Scientist: The target is putative ferrous iron transport protein A from Bdellovibrio: MNLHDMTIKSGQSVEITGFAGEDVLRERLHEMGLRVGSIITILGKAPFGGPLLIRFNTSFLALRKEEASCALVMLK

The starting binder is a nanobody: QLQLVESGGGLVQAGGSLRLSCTASGSNELMGWFRQGPGKEREFVAYIITASGSTYYADSVKGRFTISRDNAKNTLYLQMNSLKSEDTAVYYCAAVPSFDDNTFVWGKGTRVTVSS

Modelled complex:
Amino acid sequence: MNLHDMTIKSGQSVEITGFAGEDVLRERLHEMGLRVGSIITILGKAPFGGPLLIRFNTSFLALRKEEASCALVMLK
Amino acid sequence: QLQLVESGGGLVQAGGSLRLSCTASGSNELMGWFRQGPGKEREFVAYIITASGSTYYADSVKGRFTISRDNAKNTLYLQMNSLKSEDTAVYYCAAVPSFDDNTFVWGKGTRVTVSS
């Protein structure tokens, strides 16, 4: 299941289990410091395909639909 | 570099109201408010999507706080009503200049103290 398609409440955490999709988008996620095993917290999702806001470590990130779709996750 | 200047913080009694402002020096695609209470980590409060005006609120402030934006002035507002002591924090304006960059630009913060 990928991060974009997951239905999740604000404040829930997920673990990244893998990456898929285009190399450019995967590289962007890695540049943000996201790796297999990373724990992220969902803060909110803008409607109509808008950005997903997450917390990772002490950082806040806004992921576009295309980027979130490349992160494979599982609930923690 | 996009710069953000907050104002409107102060001392207010519980149950009172306060309005924060944040003026952005350049274009952005998302603006929001975060806060950091004494001894706590910075936490999300609310955001607004610049183009659509869509908003999202943290559960702890939903129904009491309203985020809004004046597009002509490139200014973000946070109307805080029914304030509680747990709302005491430094409030930070934040913005995403472009969704091609996933990180936030931060203001220096404005202090809000809610007394009982």
């Amino acid at each position: 299941m990928n991060l974009h398609d997951m239905t999740i409440k604000s404040g829930q955490s997920v673990e990244i289990t893998g990456f898929a999709g285009e190399d450019v988008l995967r590289e962007r996620l890695h540049e943000m410091g996201l790796r297999v095993g990373s724990i992220i917290t969902i803060l909110g999702k803008a409607p109509f395909g808008g950005p997903l806001l997450i917390r990772f470590n002490t950082s806040f990130l806004a992921l576009r639909k295309e980027e979130a779709s490349c992160a494979l996750v599982m609930l923690k | 570099q996009l710069q953000l200047v907050e104002s409107g913080g102060g001392l207010v009694q519980a149950g009172g109201s306060l309005r924060l402002s944040c003026t952005a020096s350049g274009s952005n695609e998302l603006m929001g408010w975060f806060r950091q209470g004494p001894g706590k980590e910075r936490e999300f409060v609310a955001y607004i999507i610049t183009a659509s005006g869509s908003t999202y609120y943290a559960d702890s402030v939903k129904g009491r706080f309203t985020i809004s934006r004046d597009n002509a002035k490139n200014t973000l507002y946070l109307q805080m009503n029914s304030l509680k002591s747990e709302d005491t924090a430094v409030y930070y304006c934040a913005a995403v200049p472009s969704f091609d960059d996933n990180t936030f630009v931060w203001g220096k913060g404005t202090r809000v103290t809610v007394s009982s």

Numbering each chain sequentially, where do they meet?

Colleague: Around the target's strands and neighbouring loops. Binder F34, R42, F104 and W106 gather around target F60, while binder E41 forms a salt bridge with target R55. All structures and binding effects here are computed predictions, not measurements.

Scientist: Does N102H make this binder stickier?

Colleague: No, it is predicted to be about equally sticky, so the parent stays. Like asparagine, histidine touches target M32, hydrogen-bonds to E67 and pairs backbones with A62. Losing a second bond to A62 apparently costs little.

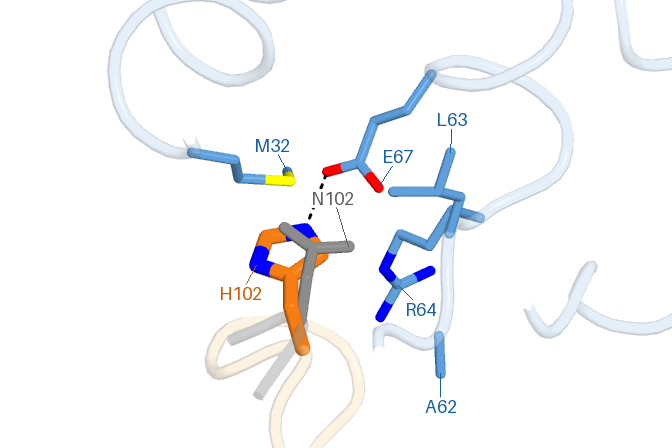
N102H beside target M32, A62 and E67, with the old side chain gray, the new orange and target residues blue. In every panel, a dashed line is a polar contact in that particular model; the text follows the consensus of the predictions, so the two can differ.

Scientist: What would you anticipate from I49V+N102Y?

Colleague: A predicted improvement, making this the parent. Valine keeps isoleucine's contact with target P51. Tyrosine gives up target E67 but reaches L61 and the E31 backbone, and binder Y56 gains a hydrogen bond to target S10. Either change could be responsible.

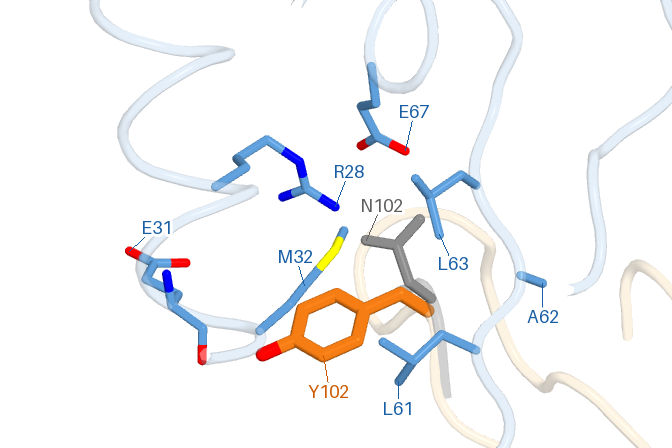
N102Y beside target E31, M32 and L61.

Scientist: How would you classify V49I+F104L?

Colleague: Affinity-reducing, in the prediction. Position 49 still meets target P51, while leucine keeps target F60 but trades L53 for L61. Perhaps it spans that hydrophobic patch less well than phenylalanine.

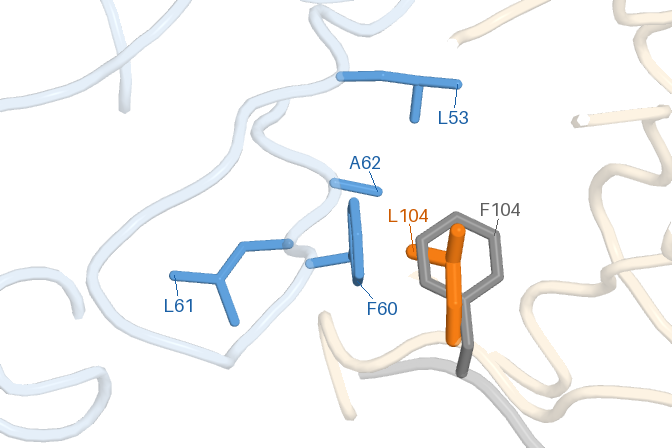
F104L beside target L53, F60 and L61.

Scientist: Is Y102I stronger or weaker than the parent?

Colleague: Far weaker, as modelled, with no reliable placement on the target. Isoleucine cannot reproduce tyrosine's hydrogen bond to target E31, and its branching may fit poorly beside M32.

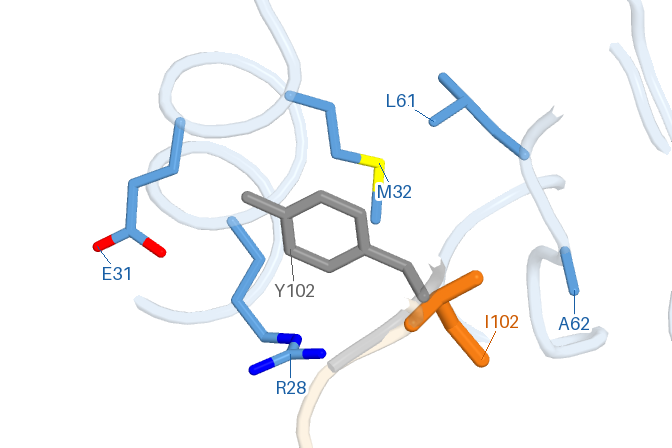
Y102I overlaid on the parent's pose, beside target E31, M32 and A62.

Scientist: Should I prioritize F104V?

Colleague: No, predicted binding falls sharply, and the pose becomes uncertain. Valine is probably too short to bridge target L53 and F60 as the ring does.

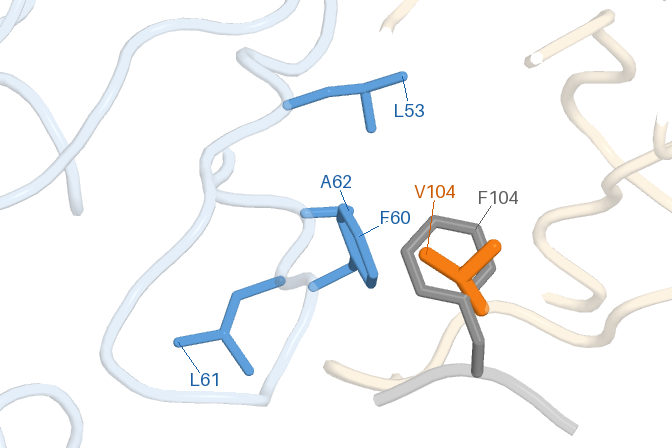
F104V beside target L53 and F60.

Scientist: Is V49Y+D100S likely to strengthen binding?

Colleague: No, expect much weaker binding, without a dependable pose. Tyrosine may crowd target P51, where valine fits, and serine lacks the charge for aspartate's salt bridge to target R64.

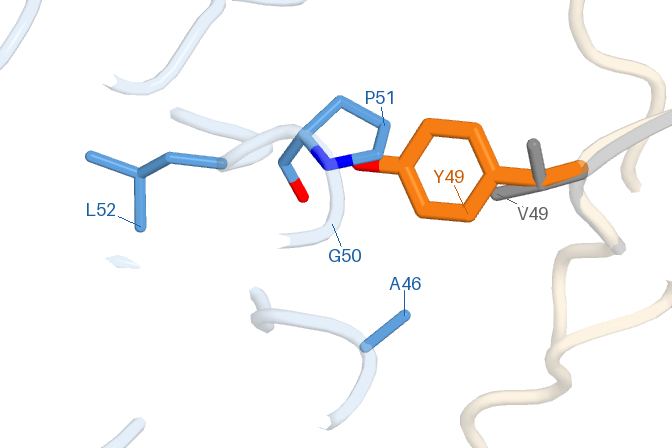
V49Y overlaid on the parent's pose, beside target A46 and P51.

Scientist: Does V49L+D100G make it stickier?

Colleague: No, it is modelled as less sticky, and its placement is unclear. The salt bridge to target R64 again loses its acid, while leucine reshapes the side chain facing P51. Their effects cannot be separated.

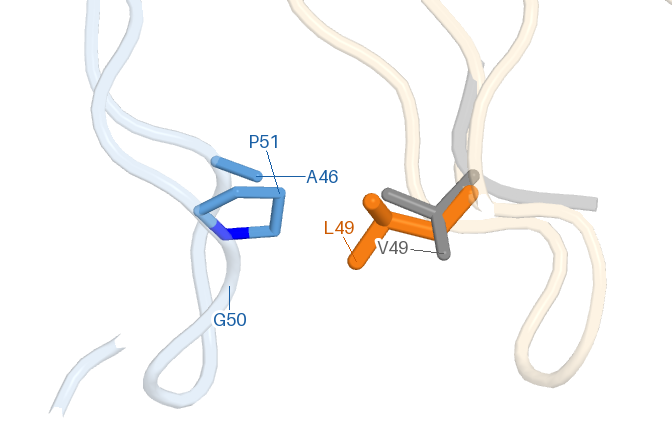
V49L beside target G50 and P51.

Scientist: What should I expect from Y47Q?

Colleague: A large predicted decline, with no convincing complex. Tyrosine lies against target A46 and L53 and hydrogen-bonds to the A46 and P51 backbones. Glutamine probably lacks the reach and flat surface to do both jobs.

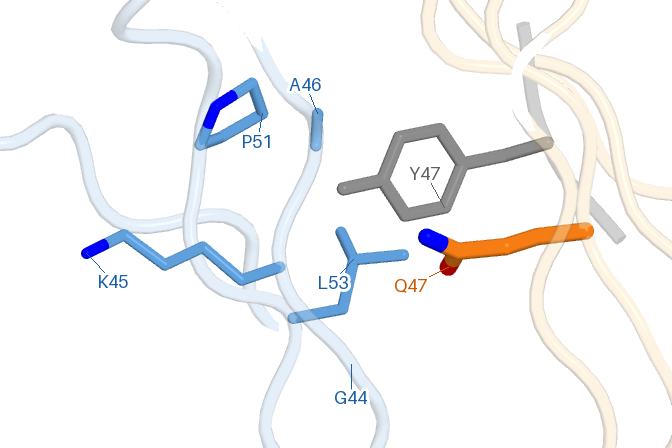
Y47Q beside target A46, P51 and L53.

Scientist: Is S54R+Y102K enhancing, reducing or neutral?

Colleague: Predicted to reduce affinity, leaving the pose unresolved. Serine only grazes target A46 and P47, whereas tyrosine rests on M32 and L61. Losing that packing, or putting lysine's positive charge near target R28, may hurt, though the new arginine could contribute.

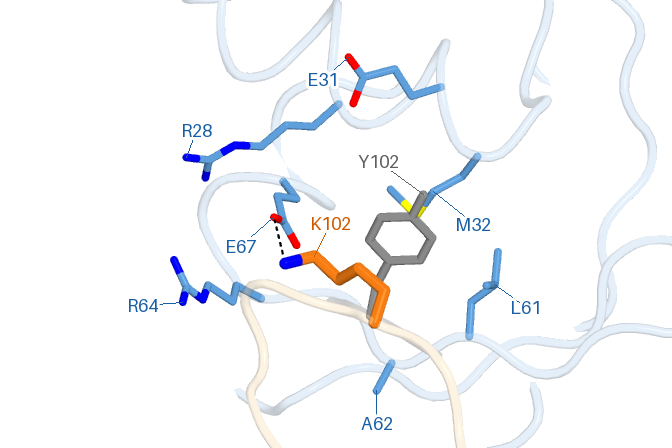
Y102K beside target R28, M32 and L61.

Scientist: Is Y47H+T103I a stronger or weaker binder?

Colleague: Much weaker by prediction, with no trustworthy pose. Threonine only brushes target F60 and L61, so I suspect histidine falls short of the loop tyrosine bonds to, but the pair cannot establish that.

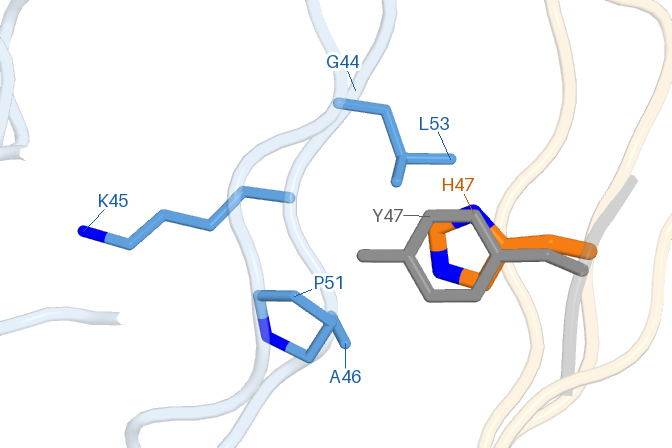
Y47H beside target A46, P51 and L53.

Scientist: Does F104I deserve priority?

Colleague: No, computed binding drops steeply, and no clear pose emerges. Isoleucine is hydrophobic too, suggesting that target L53 and F60 need phenylalanine's size and flat shape.

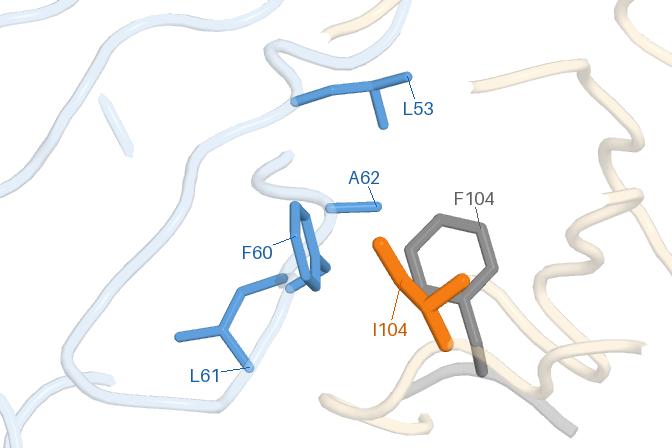
F104I beside target L53 and F60.

Scientist: Is F99E likely to strengthen binding?

Colleague: Yes, the predicted gain is large, and this becomes the parent. Phenylalanine leans on target P51, A62 and R64, whereas glutamate only skims R28 and R64. Target R64 switches its salt bridge from binder D100 to E29. Binder F34 and Y56 gain contacts with target L53 and L43, while binder V49 loses target P51 and binder Y102 loses target L61. Negative charge near two arginines plausibly helps, and removing the ring may let the interface resettle.

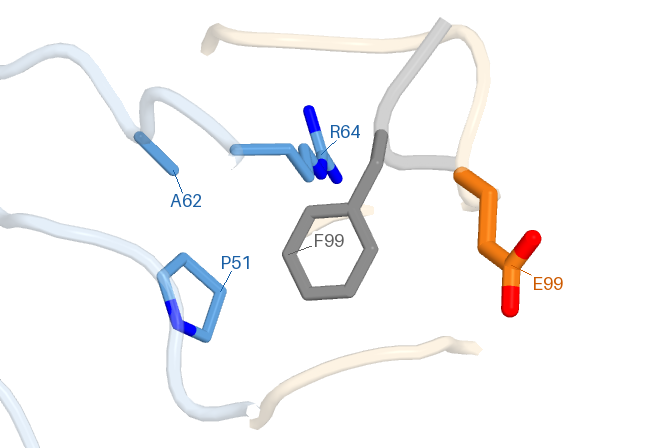
F99E beside target P51, A62 and R64.

Scientist: Does D100T+F104L make this parent stickier?

Colleague: No, it is predicted to be far less sticky, with uncertain placement. The parent's D100 bonds through its backbone to target R28, which threonine could in principle preserve. Losing the ring against target L53 and F60 seems the likelier cause.

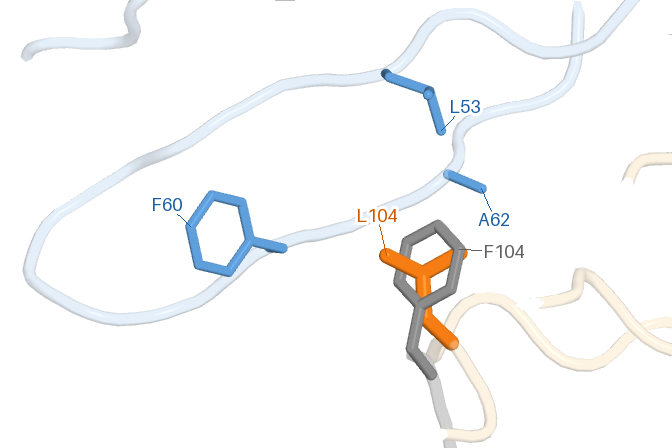
F104L beside target L53, F60 and A62.

Scientist: What would you anticipate from T50W+Y102N?

Colleague: A predicted improvement, and both changes carry forward. Asparagine keeps target M32 and the backbone pairing with A62, adding hydrogen bonds to R28, E67 and A62. Binder S54 gains a bond to the target P47 backbone. Neither residue at 50 steadily touches the target, so asparagine is the tempting explanation, but tryptophan could act indirectly.

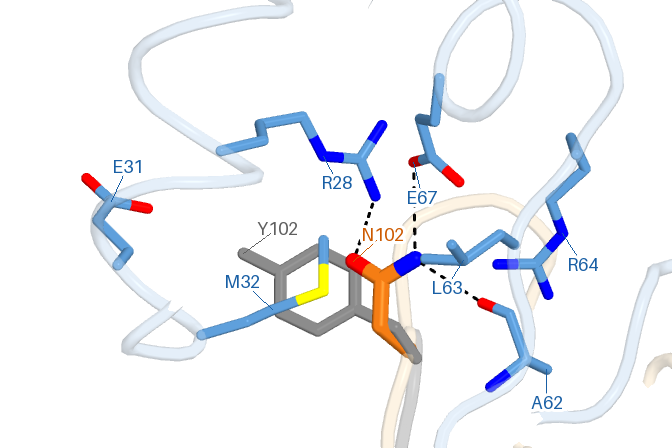
Y102N beside target R28, M32, A62 and E67.

Scientist: How would you classify Y56F+F104L?

Colleague: Strongly affinity-reducing, as computed. The ring at 56 keeps target G44 and K45 but trades A46 for S10. Leucine holds target F60 and loses L53, and binder S54 loses its bond to target P47. That fits the earlier variants at 104, without clearing Y56F.

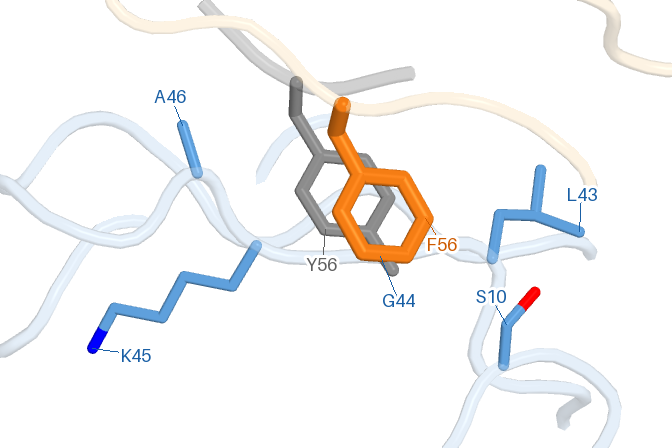
Y56F beside target S10, G44, K45 and A46.

Scientist: Is T55I stronger or weaker than the parent?

Colleague: Neither, it is predicted to be about on par, so threonine stays. Both side chains scarcely reach target A46 and P47, which probably explains the indifference.

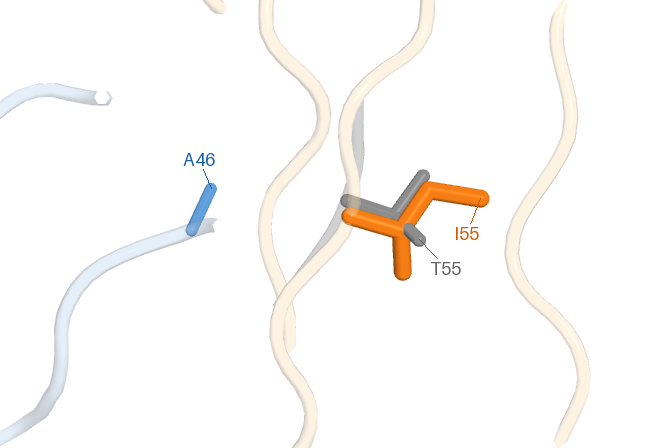
T55I beside target A46.

Scientist: Should I prioritize E99F+D100S?

Colleague: No, expected binding falls. Phenylalanine only grazes target R64, and position 100 loses its backbone bond to target R28. Removing two acids near those arginines plausibly weakens the attraction.

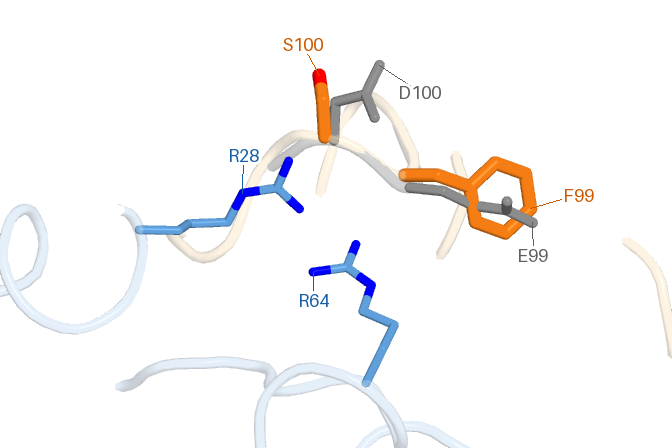
E99F+D100S beside target R28 and R64.

Scientist: Is E29Y+S54Q likely to strengthen binding?

Colleague: No, it is predicted to weaken it greatly. Tyrosine settles against target P51, and glutamine keeps the bond to P47 while reaching F48. But target R64 loses its salt bridge and its bonds to the backbones of binder S98 and D101. The added packing apparently cannot replace that network.

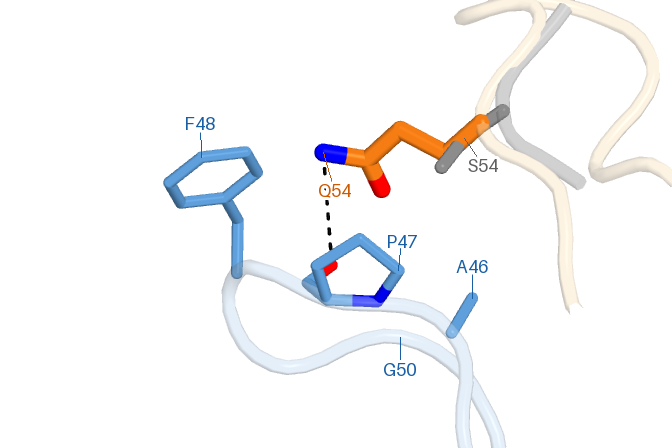
S54Q beside target P47 and F48.

Scientist: Which design comes out best?

Colleague: The one carrying I49V+T50W+F99E, predicted to bind far better than the start: QLQLVESGGGLVQAGGSLRLSCTASGSNELMGWFRQGPGKEREFVAYIVWASGSTYYADSVKGRFTISRDNAKNTLYLQMNSLKSEDTAVYYCAAVPSEDDNTFVWGKGTRVTVSS

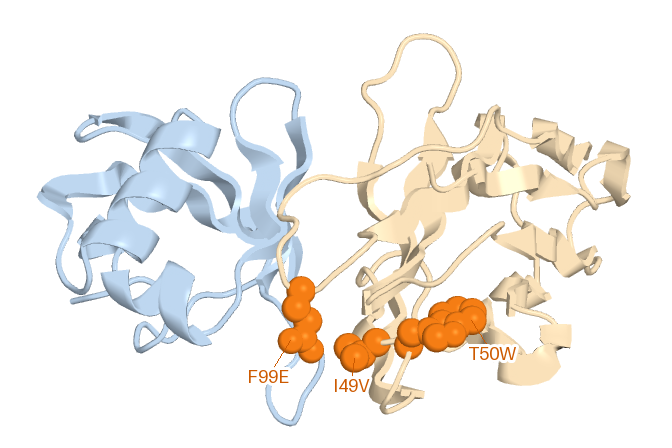
The final complex, with the target pale blue, the binder pale orange and side chains differing from the start as orange spheres.

Scientist: So what does this target want from a binder?

Colleague: The predictions favor an aromatic core with acidic residues alongside. Binder F104 bridges target L53 and F60, supported by binder F34, F44 and W106. Binder Y47 supplies both a ring and hydrogen bonds to the target loop from A46 to P51, with binder Y56 nearby. Around target R28 and R64, they favor binder E29 and E99, with backbone bonds from binder S98, D100 and D101. Binder position 102 suits a side chain that packs against target M32 and hydrogen-bonds nearby: asparagine in the best design, with histidine or tyrosine workable earlier.

They argue against aliphatic replacements for binder F104, replacing Y47, isoleucine at 102, and stripping away the acids, although the evidence for keeping E29 and D100 comes only from paired changes.